# Tuning an antibody against an Actinomycetes nucleotide-binding protein

The target is a nucleotide-binding protein from Actinomycetes, or possibly one domain of it. The binding site spans helices, strands and loops, and mixes hydrophobic side chains with charged ones.

Target sequence: MQHRRLVIDANILIRAVLGRRVKETLASHAAEVDFFAPEVAFDDAEEHLPAVLTKFNRTAEIEAALALLNQLRSIVAAIPEDAFLNIKDEALARIQRDPDDWPVLAVAMLLDCPIWTEDNDFFGTGVPTWTTDRIGIYLNPPTSG

Starting antibody Fv: VH: QVQLVQSGAEVKKPGASVKVSCKASGYNLIFDPVHWVRQAPGQGLEYMGWILAIIGLTNYAQKFQGRVTMTRDTSISTVYMEVRRLRSDDTAVYYCATGGWSLSVWGQGTLVTVSS VL: DIVMTQSPSSLSASVGDRVTITCRASQNINILLHWYQHEPGKAPKLLIYAADKLEGGVTSRFSGSGSGTDFTLTISTLQPEDFATYYCLQSTLQSSTFGGGTKVDIK

Predicted complex (target, then binder):
């Protein structure tokens, strides 16, 4: 039986680090669902986490947050750019509203799977998206014979 | 139902190499991780590593770093595991497995015998 | 690497007995622990995944529990077909490790 596959973006990685809902969803489904992200999404999360924590006066948590981000690599496969660079032009053509999201779209195109994101810039790209409020529908398909 | 079919048993001399294939029946293996596990006579199961065929991404258990190579041929939905510089203690049944990280689907096993 | 300590290494039991097997991880692995049954000459068979989830087609006599570092496989009423060796596996993208195995023999 083929596993469900799901690509996540940098914002979802950040939410997993800072909160409980996304982290628990990833951990509880890691044995049943293959989670992926482009390497640059991990880089983006690593770059942004200190600023987010500083803004909310939580600077003491930065080291632990970065360690937790790194631990997510145990359940979210980081896809190197070389693996999807050859489809960059196609991905950019589909996501003109926010070209910086092309790596997330490209990985989803390559792996033929949806994106878990809160971002509506993926609308019309030909790849399905799931928000956190609705991802449970995708992750827990109905039992069928 | 997914079925993994492995190449046949092999007899090798110390110092040689062996390459075992694993192919899914009616299933595109390239999107799921394929794991390799072995069991030497009288021993427990030993995890060797995994490959994600679509991108050629591999991860090897520390014991096998430098001696094991996993490759793929995506055109025929097949992965390969090669052990180099064989020793007598590499005699084992080698399994491929998939079904994500819970290893729910297993190949039939390939006996590799290393003897002088 | 994560060390998996499985105990006991062997046990003898009678049909109808309740059997428990434990695995302990050297560090927190959340629920990423799976249990397998293995008979010589056959491929291993997944019984329980993600600590406590029963694999499809597996009899409900098998159950799993635990999280973090301590995990248990229970066979509620041992049957003749349950004589085999049982393994736990912790499995992540960065490392995977089997426990040493537990051989269950008929008394």
């Amino acid at each position: 039986m083929q596993h469900r596959r799901l690509v996540i973006d940098a914002n979802i990685l950040i939410r997993a680090v800072l909160g409980r809902r996304v982290k628990e969803t990833l951990a509880s489904h890691a044995a049943e669902v293959d989670f992926f992200a482009p390497e640059v999404a991990f880089d983006d999360a690593e770059e942004h986490l200190p600023a987010v924590l500083t803004k909310f006066n939580r600077t003491a948590e930065i080291e632990a947050a970065l360690a937790l981000l790194n631990q997510l690599r145990s359940i979210v496969a980081a896809i190197p750019e070389d693996a999807f660079l050859n489809i960059k032009d196609e991905a950019l053509a589909r996501i003109q509203r926010d070209p910086d999201d092309w790596p997330v779209l490209a990985v989803a195109m390559l792996l033929d799977c949806p994106i878990w994101t809160e971002d509506n810039d993926f609308f019309g790209t030909g790849v399905p998206t799931w928000t956190t409020d609705r991802i449970g529908i995708y992750l827990n398909p109905p039992t069928s014979g | 139902q997914v079925q993994l079919v492995q190449s046949g048993a092999e007899v090798k001399k110390p110092g040689a190499s062996v390459k075992v294939s694993c192919k899914a029946s009616g299933y595109n293996l390239i999107f799921d991780p394929v794991h390799w596990v072995r069991q030497a006579p009288g021993q427990g199961l030993e995890y060797m590593g995994w490959i994600l065929a679509i991108i050629g991404l591999t991860n090897y258990a520390q014991k096998f770093q430098g001696r094991v190579t996993m490759t793929r041929d995506t055109s025929i939905s097949t992965v390969y595991m090669e052990v180099r510089r064989l020793r007598s203690d590499d005699t084992a049944v080698y399994y491929c497995a998939t079904g994500g990280w819970s290893l729910s689907v297993w190949g039939q096993g390939t006996l590799v015998t290393v003897s002088s | 690497d994560i060390v998996m300590t499985q105990s006991p290494s062997s046990l003898s039991a009678s049909v109808g007995d309740r059997v428990t097997i434990t695995c302990r991880a050297s560090q927190n692995i959340n629920i990423l622990l799976h249990w397998y049954q293995h008979e010589p000459g056959k491929a291993p068979k997944l019984l329980i995944y993600a600590a406590d989830k029963l694999e499809g087609g597996v009899t409900s006599r098998f159950s799993g529990s635990g999280s973090g570092t301590d995990f248990t496989l229970t066979i509620s009423t041992l049957q003749p077909e349950d004589f085999a060796t049982y393994y736990c596996l912790q499995s992540t993208l960065q490392s995977s490790t089997f426990g040493g195995g537990t051989k269950v023999d008929i008394k």

Every structure here, and every gain, loss or tie in binding, is a computed estimate rather than a measurement.

Antibody residues carry H: for the heavy chain or L: for the light chain, and residues without a prefix belong to the target. Numbering is sequential along each chain. Each trial mutates the best design so far, called the current lead, and is compared with it.

## Trial 1: L:L32V

Does L:L32V help or hurt?

Prediction: It hurts badly.

In the starting design, L:L32 in CDR-L1 rests against A30 on a target helix. With valine there, the antibody can no longer be placed on the target with confidence. Valine is shorter and branches closer to the backbone, so it may miss A30 or disturb the loop, but there is no reliable structure to check this against. The starting design remains the current lead.

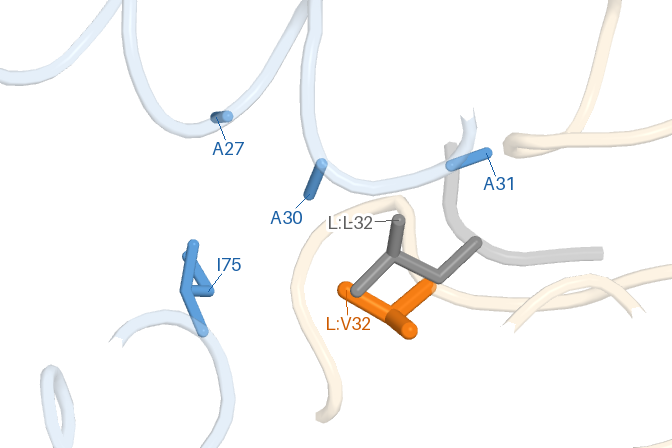
L:L32V near target A27, A30, A31 and I75, with the old side chain in gray, the new one in orange and target residues in blue. Dashes in these pictures mark polar contacts in a single prediction; the text counts only contacts that most of the models share.

## Trial 2: L:L93I

What does L:L93I do to binding?

Prediction: It enhances binding.

L:L93 in CDR-L3 lies along S74, I75, V76 and A77, and its backbone hydrogen-bonds to that of S74. Isoleucine preserves all of this, so the contacts alone do not explain the gain. Its branching may suit an extended backbone or fit this largely hydrophobic stretch more snugly. The mutation is carried forward.

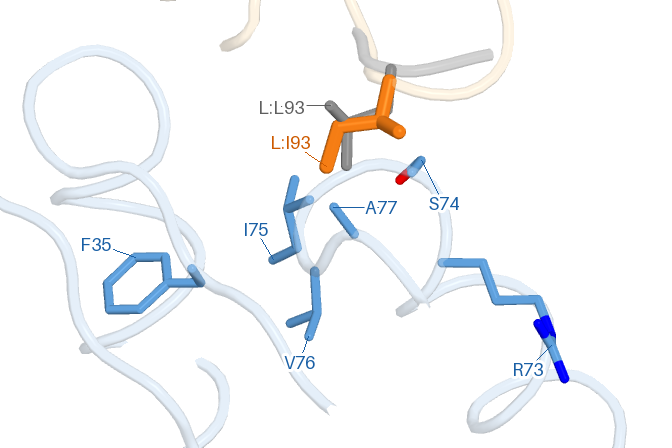
L:L93I beside the target stretch from R73 to A77.

## Trial 3: L:T92V

Does the L:T92V variant bind better or worse than the current lead?

Prediction: Neither, it is about the same.

Threonine and valine have similar shapes, and either one touches S74 from this CDR-L3 position. The threonine hydroxyl therefore seems to add little. The current lead keeps L:T92.

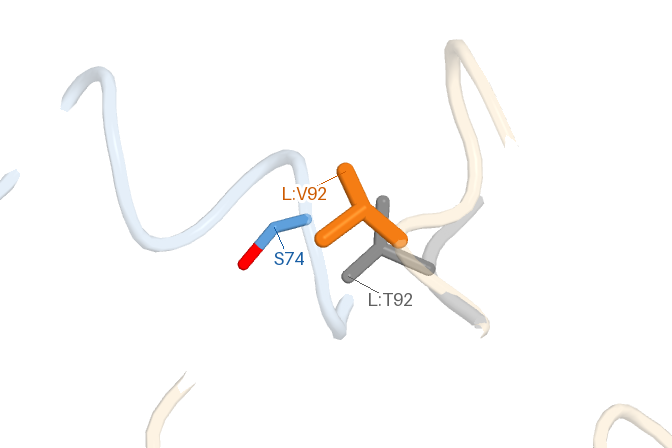
L:T92V next to target S74.

## Trial 4: H:S102A/H:S104A

Does H:S102A/H:S104A make the antibody stickier to the target?

Prediction: Yes, stickier.

Both positions are in CDR-H3. H:S102 only grazes A31, whereas H:A102 forms a backbone-to-backbone hydrogen bond with it. Position H:104 has no lasting target contact before or after. Elsewhere, H:D32 gains a salt bridge with R5, while H:Y27 leaves Q2 and the hydrogen bonds from H:G99 to target H3 and from L:Y49 to E32 disappear.

An alanine side chain cannot hydrogen-bond, so the benefit may come from how the loop settles. Neither mutation can be credited alone, and both are carried forward.

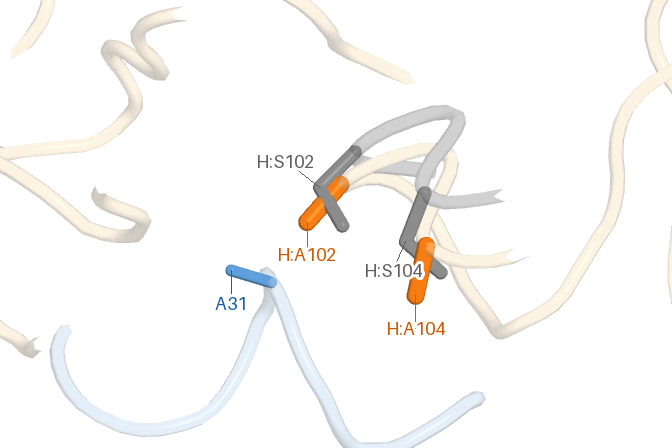
H:S102A/H:S104A with target A31.

## Trial 5: H:L57F

What should we expect H:L57F to do to binding strength?

Prediction: Probably weaken it.

H:L57 in CDR-H2 sits against P80. Phenylalanine reaches I79 as well, and H:W101 picks up a contact with A31. The extra contact does not account for the loss, though the rigid ring may be awkward to accommodate here. Leucine stays.

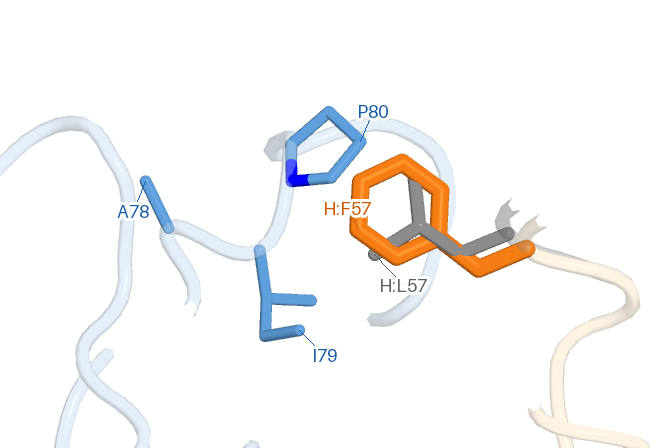
H:L57F beside target A78, I79 and P80.

## Trial 6: H:V105A

Is it fair to call the H:V105A variant a better binder than the current lead?

Prediction: No, it is about equal.

Neither valine nor alanine at this CDR-H3 position stays in contact with the target, which probably explains why trimming the side chain matters so little. The mutation is not kept.

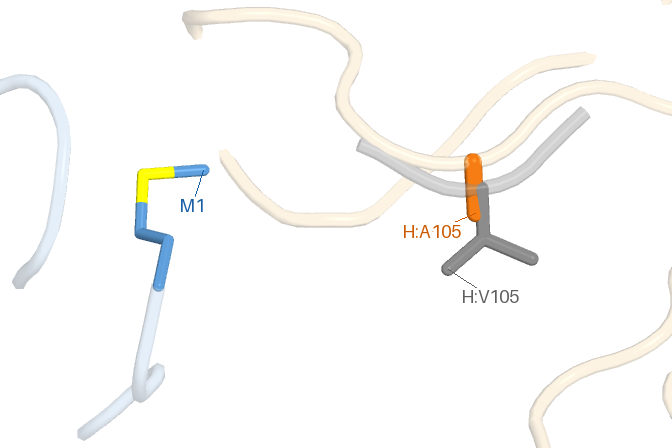
H:V105A with target M1.

## Trial 7: H:D32N/H:G100S

Is H:D32N/H:G100S a help or a hindrance?

Prediction: Neither.

H:D32 in CDR-H1 forms a salt bridge with R5 but also lies near the like charge of D34. Neutral asparagine gives up the bridge, hydrogen-bonds to target H3 and D34, and leans on that histidine. In CDR-H3, H:G100 hardly meets the target, while serine hydrogen-bonds to the A31 backbone and touches E32.

The new bonds and reduced repulsion may offset the lost salt bridge, but the separate effects are unknown. Neither mutation is kept.

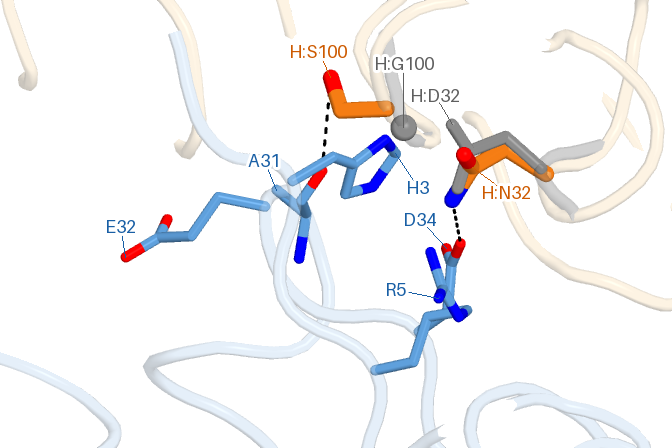
H:D32N/H:G100S among target H3, R5, A31, E32 and D34.

## Trial 8: H:F31K

How does H:F31K affect binding?

Prediction: It enhances binding.

H:F31 in CDR-H1 lies against R5 and L111, and lysine keeps those contacts, presumably through its long hydrocarbon stem. H:I54 regains a contact with L110 that it had at the start, while H:L57 loses P80.

An aromatic ring appears unnecessary here. The positive charge might suit nearby D112, although no salt bridge is seen. H:F31K joins the current lead.

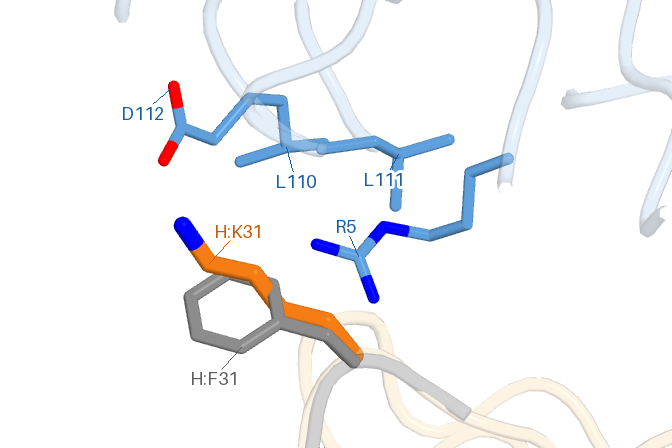
H:F31K with target R5, L110, L111 and D112.

## Trial 9: H:G100L/L:A50F

Would the H:G100L/L:A50F variant bind better or worse than the current lead?

Prediction: Far worse; binding drops sharply.

H:G100 in CDR-H3 just brushes target H3, A31 and D34, and L:A50 in CDR-L2 just brushes A31. With both enlarged, no dependable binding arrangement emerges. There may be too little room near A31, or the loop may need glycine's flexibility. Either mutation or both could be responsible, and both are dropped.

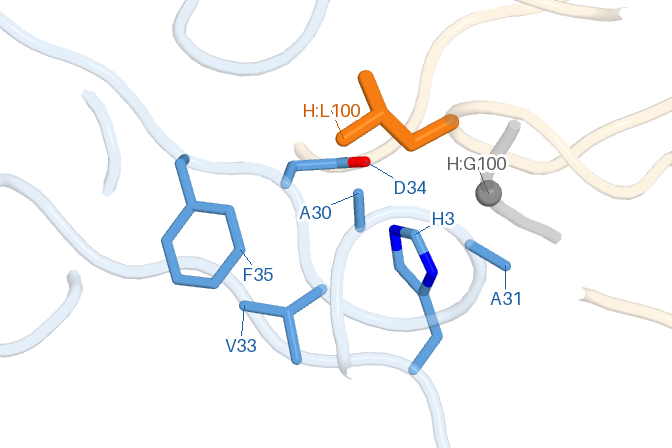
H:G100L, with the variant laid onto the earlier design's pose, near target H3, A30, A31 and D34.

## Trial 10: L:Y49F

Is the antibody any stickier with L:Y49F?

Prediction: No, about equally sticky.

The framework residue L:Y49 now rests against M1, and phenylalanine does the same. The hydroxyl looks dispensable, consistent with the earlier loss of its hydrogen bond to E32. Tyrosine stays.

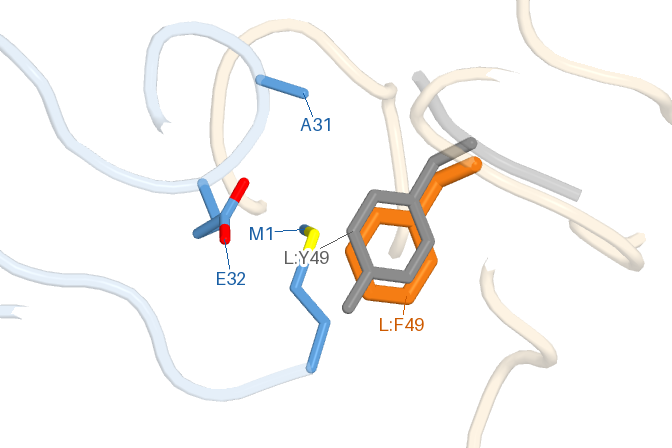
L:Y49F near target M1, A31 and E32.

## Trial 11: L:Y49H

What, if anything, is L:Y49H likely to do to binding strength?

Prediction: Probably weaken it.

Histidine retains tyrosine's contact with M1 and also touches and hydrogen-bonds to E32, so the contacts do not explain the decline. Since phenylalanine is tolerated, this position may prefer a larger, less polar ring. A new hydrogen bond does not always repay the cost of taking polar groups out of water. The current lead is unchanged.

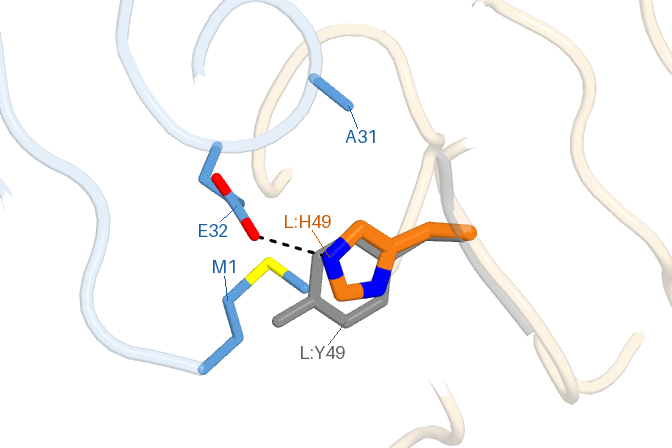
L:Y49H near target M1, A31 and E32.

## Trial 12: L:N30D

Can we claim that L:N30D makes a better binder?

Prediction: No, it is about equal.

Asparagine and aspartate both merely skim A27 from this CDR-L1 position. The added negative charge seems to find little to attract or repel, and the mutation is left behind.

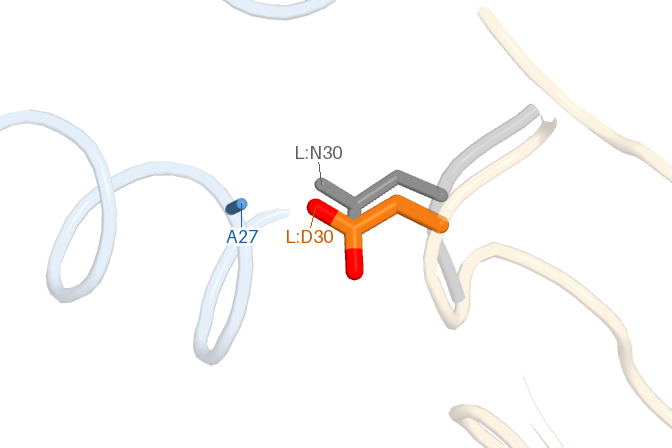
L:N30D next to target A27.

## Trial 13: H:P33F

Does H:P33F help or hurt?

Prediction: It helps.

H:P33 in CDR-H1 touches D34, while phenylalanine extends along the same strand to reach F36 as well. Elsewhere, H:K31 gains a hydrogen bond to the L110 backbone and L:H34 meets A31. The backbone bond between H:A102 and A31, which had lapsed, returns.

The new ring plausibly covers hydrophobic surface on F36, and removing proline may also let the loop adjust. H:P33F is carried forward.

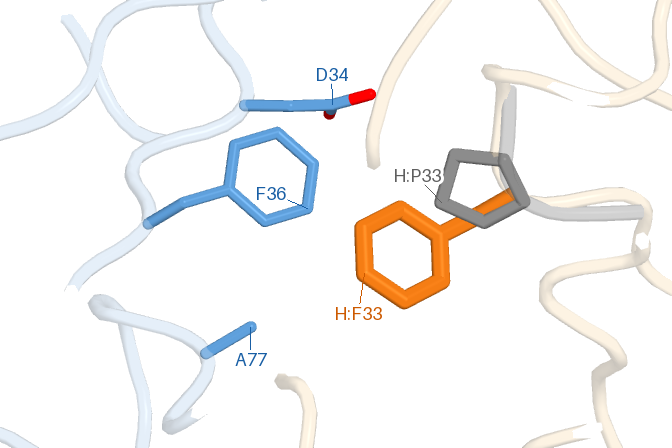
H:P33F with target D34, F36 and A77.

## Trial 14: H:G99T

What effect does H:G99T have on binding?

Prediction: It impairs binding.

H:G99 in CDR-H3 makes only glancing contact with target M1, H3 and A31. Threonine presses against the histidine, but the H:D32 salt bridge with R5 is lost, as are the hydrogen bonds from H:K31 to L110 and from H:W101 to D34. A branched side chain here may push the surrounding loops out of position. Glycine stays.

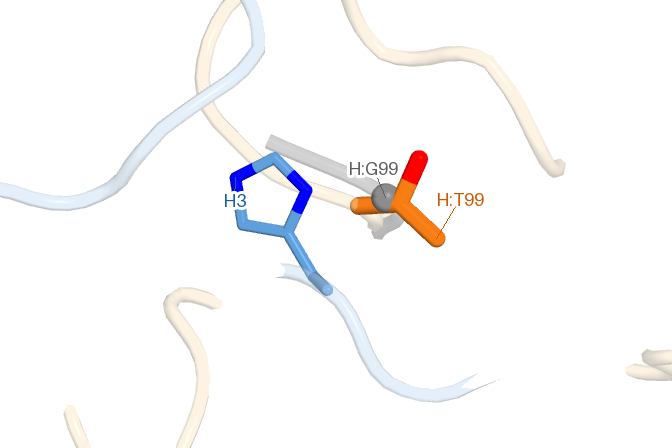
H:G99T beside target H3.

## The final design

The best design is the one from trial 13, carrying L:L93I/H:S102A/H:S104A/H:F31K/H:P33F. It is predicted to bind far better than the start, and its interface is modelled with confidence.

Final sequence: VH: QVQLVQSGAEVKKPGASVKVSCKASGYNLIKDFVHWVRQAPGQGLEYMGWILAIIGLTNYAQKFQGRVTMTRDTSISTVYMEVRRLRSDDTAVYYCATGGWALAVWGQGTLVTVSS VL: DIVMTQSPSSLSASVGDRVTITCRASQNINILLHWYQHEPGKAPKLLIYAADKLEGGVTSRFSGSGSGTDFTLTISTLQPEDFATYYCLQSTIQSSTFGGGTKVDIK

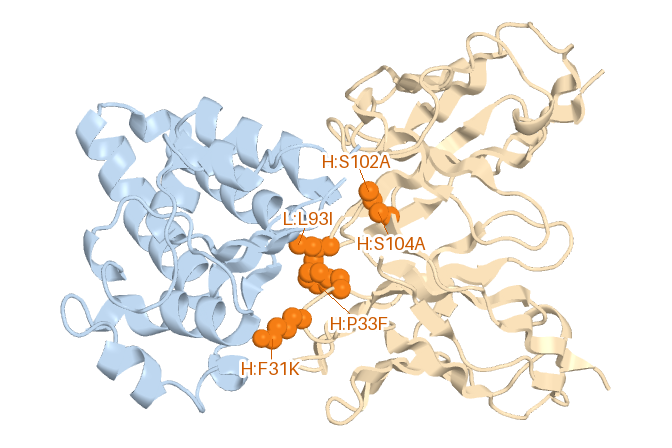
The whole final complex, with the target in pale blue, the antibody in pale orange and side chains that differ from the start as orange spheres.

## What this target wants from a binder

In CDR-H1, the predictions favor lysine over phenylalanine at H:31, against R5 and L111, and an aromatic ring at H:33 that reaches F36. Between them, H:D32 pairs with R5, although asparagine does about as well when accompanied by H:G100S. From CDR-H2, H:I54 and H:I55 cover the hydrophobic patch of I79, A83 and L110.

Around A31, the predictions favor a close backbone approach by CDR-H3. H:W101 and H:A102 make the backbone hydrogen bonds, in a loop with glycines at H:99 and H:100 and alanines, tested only together, at H:102 and H:104.

On the light chain, they favor isoleucine at L:93 along S74 to A77, leucine at L:32, and tyrosine or phenylalanine at L:49 against M1. The modest changes tried at L:30, L:92 and H:105 make little predicted difference.

The predictions argue most strongly against valine at L:32 and against enlarging H:100 and L:50 together. They also disfavor phenylalanine at H:57, histidine at L:49 and threonine at H:99. Each of those adds local contact yet lowers predicted binding, so a mutation is best judged by its effect on the whole interface.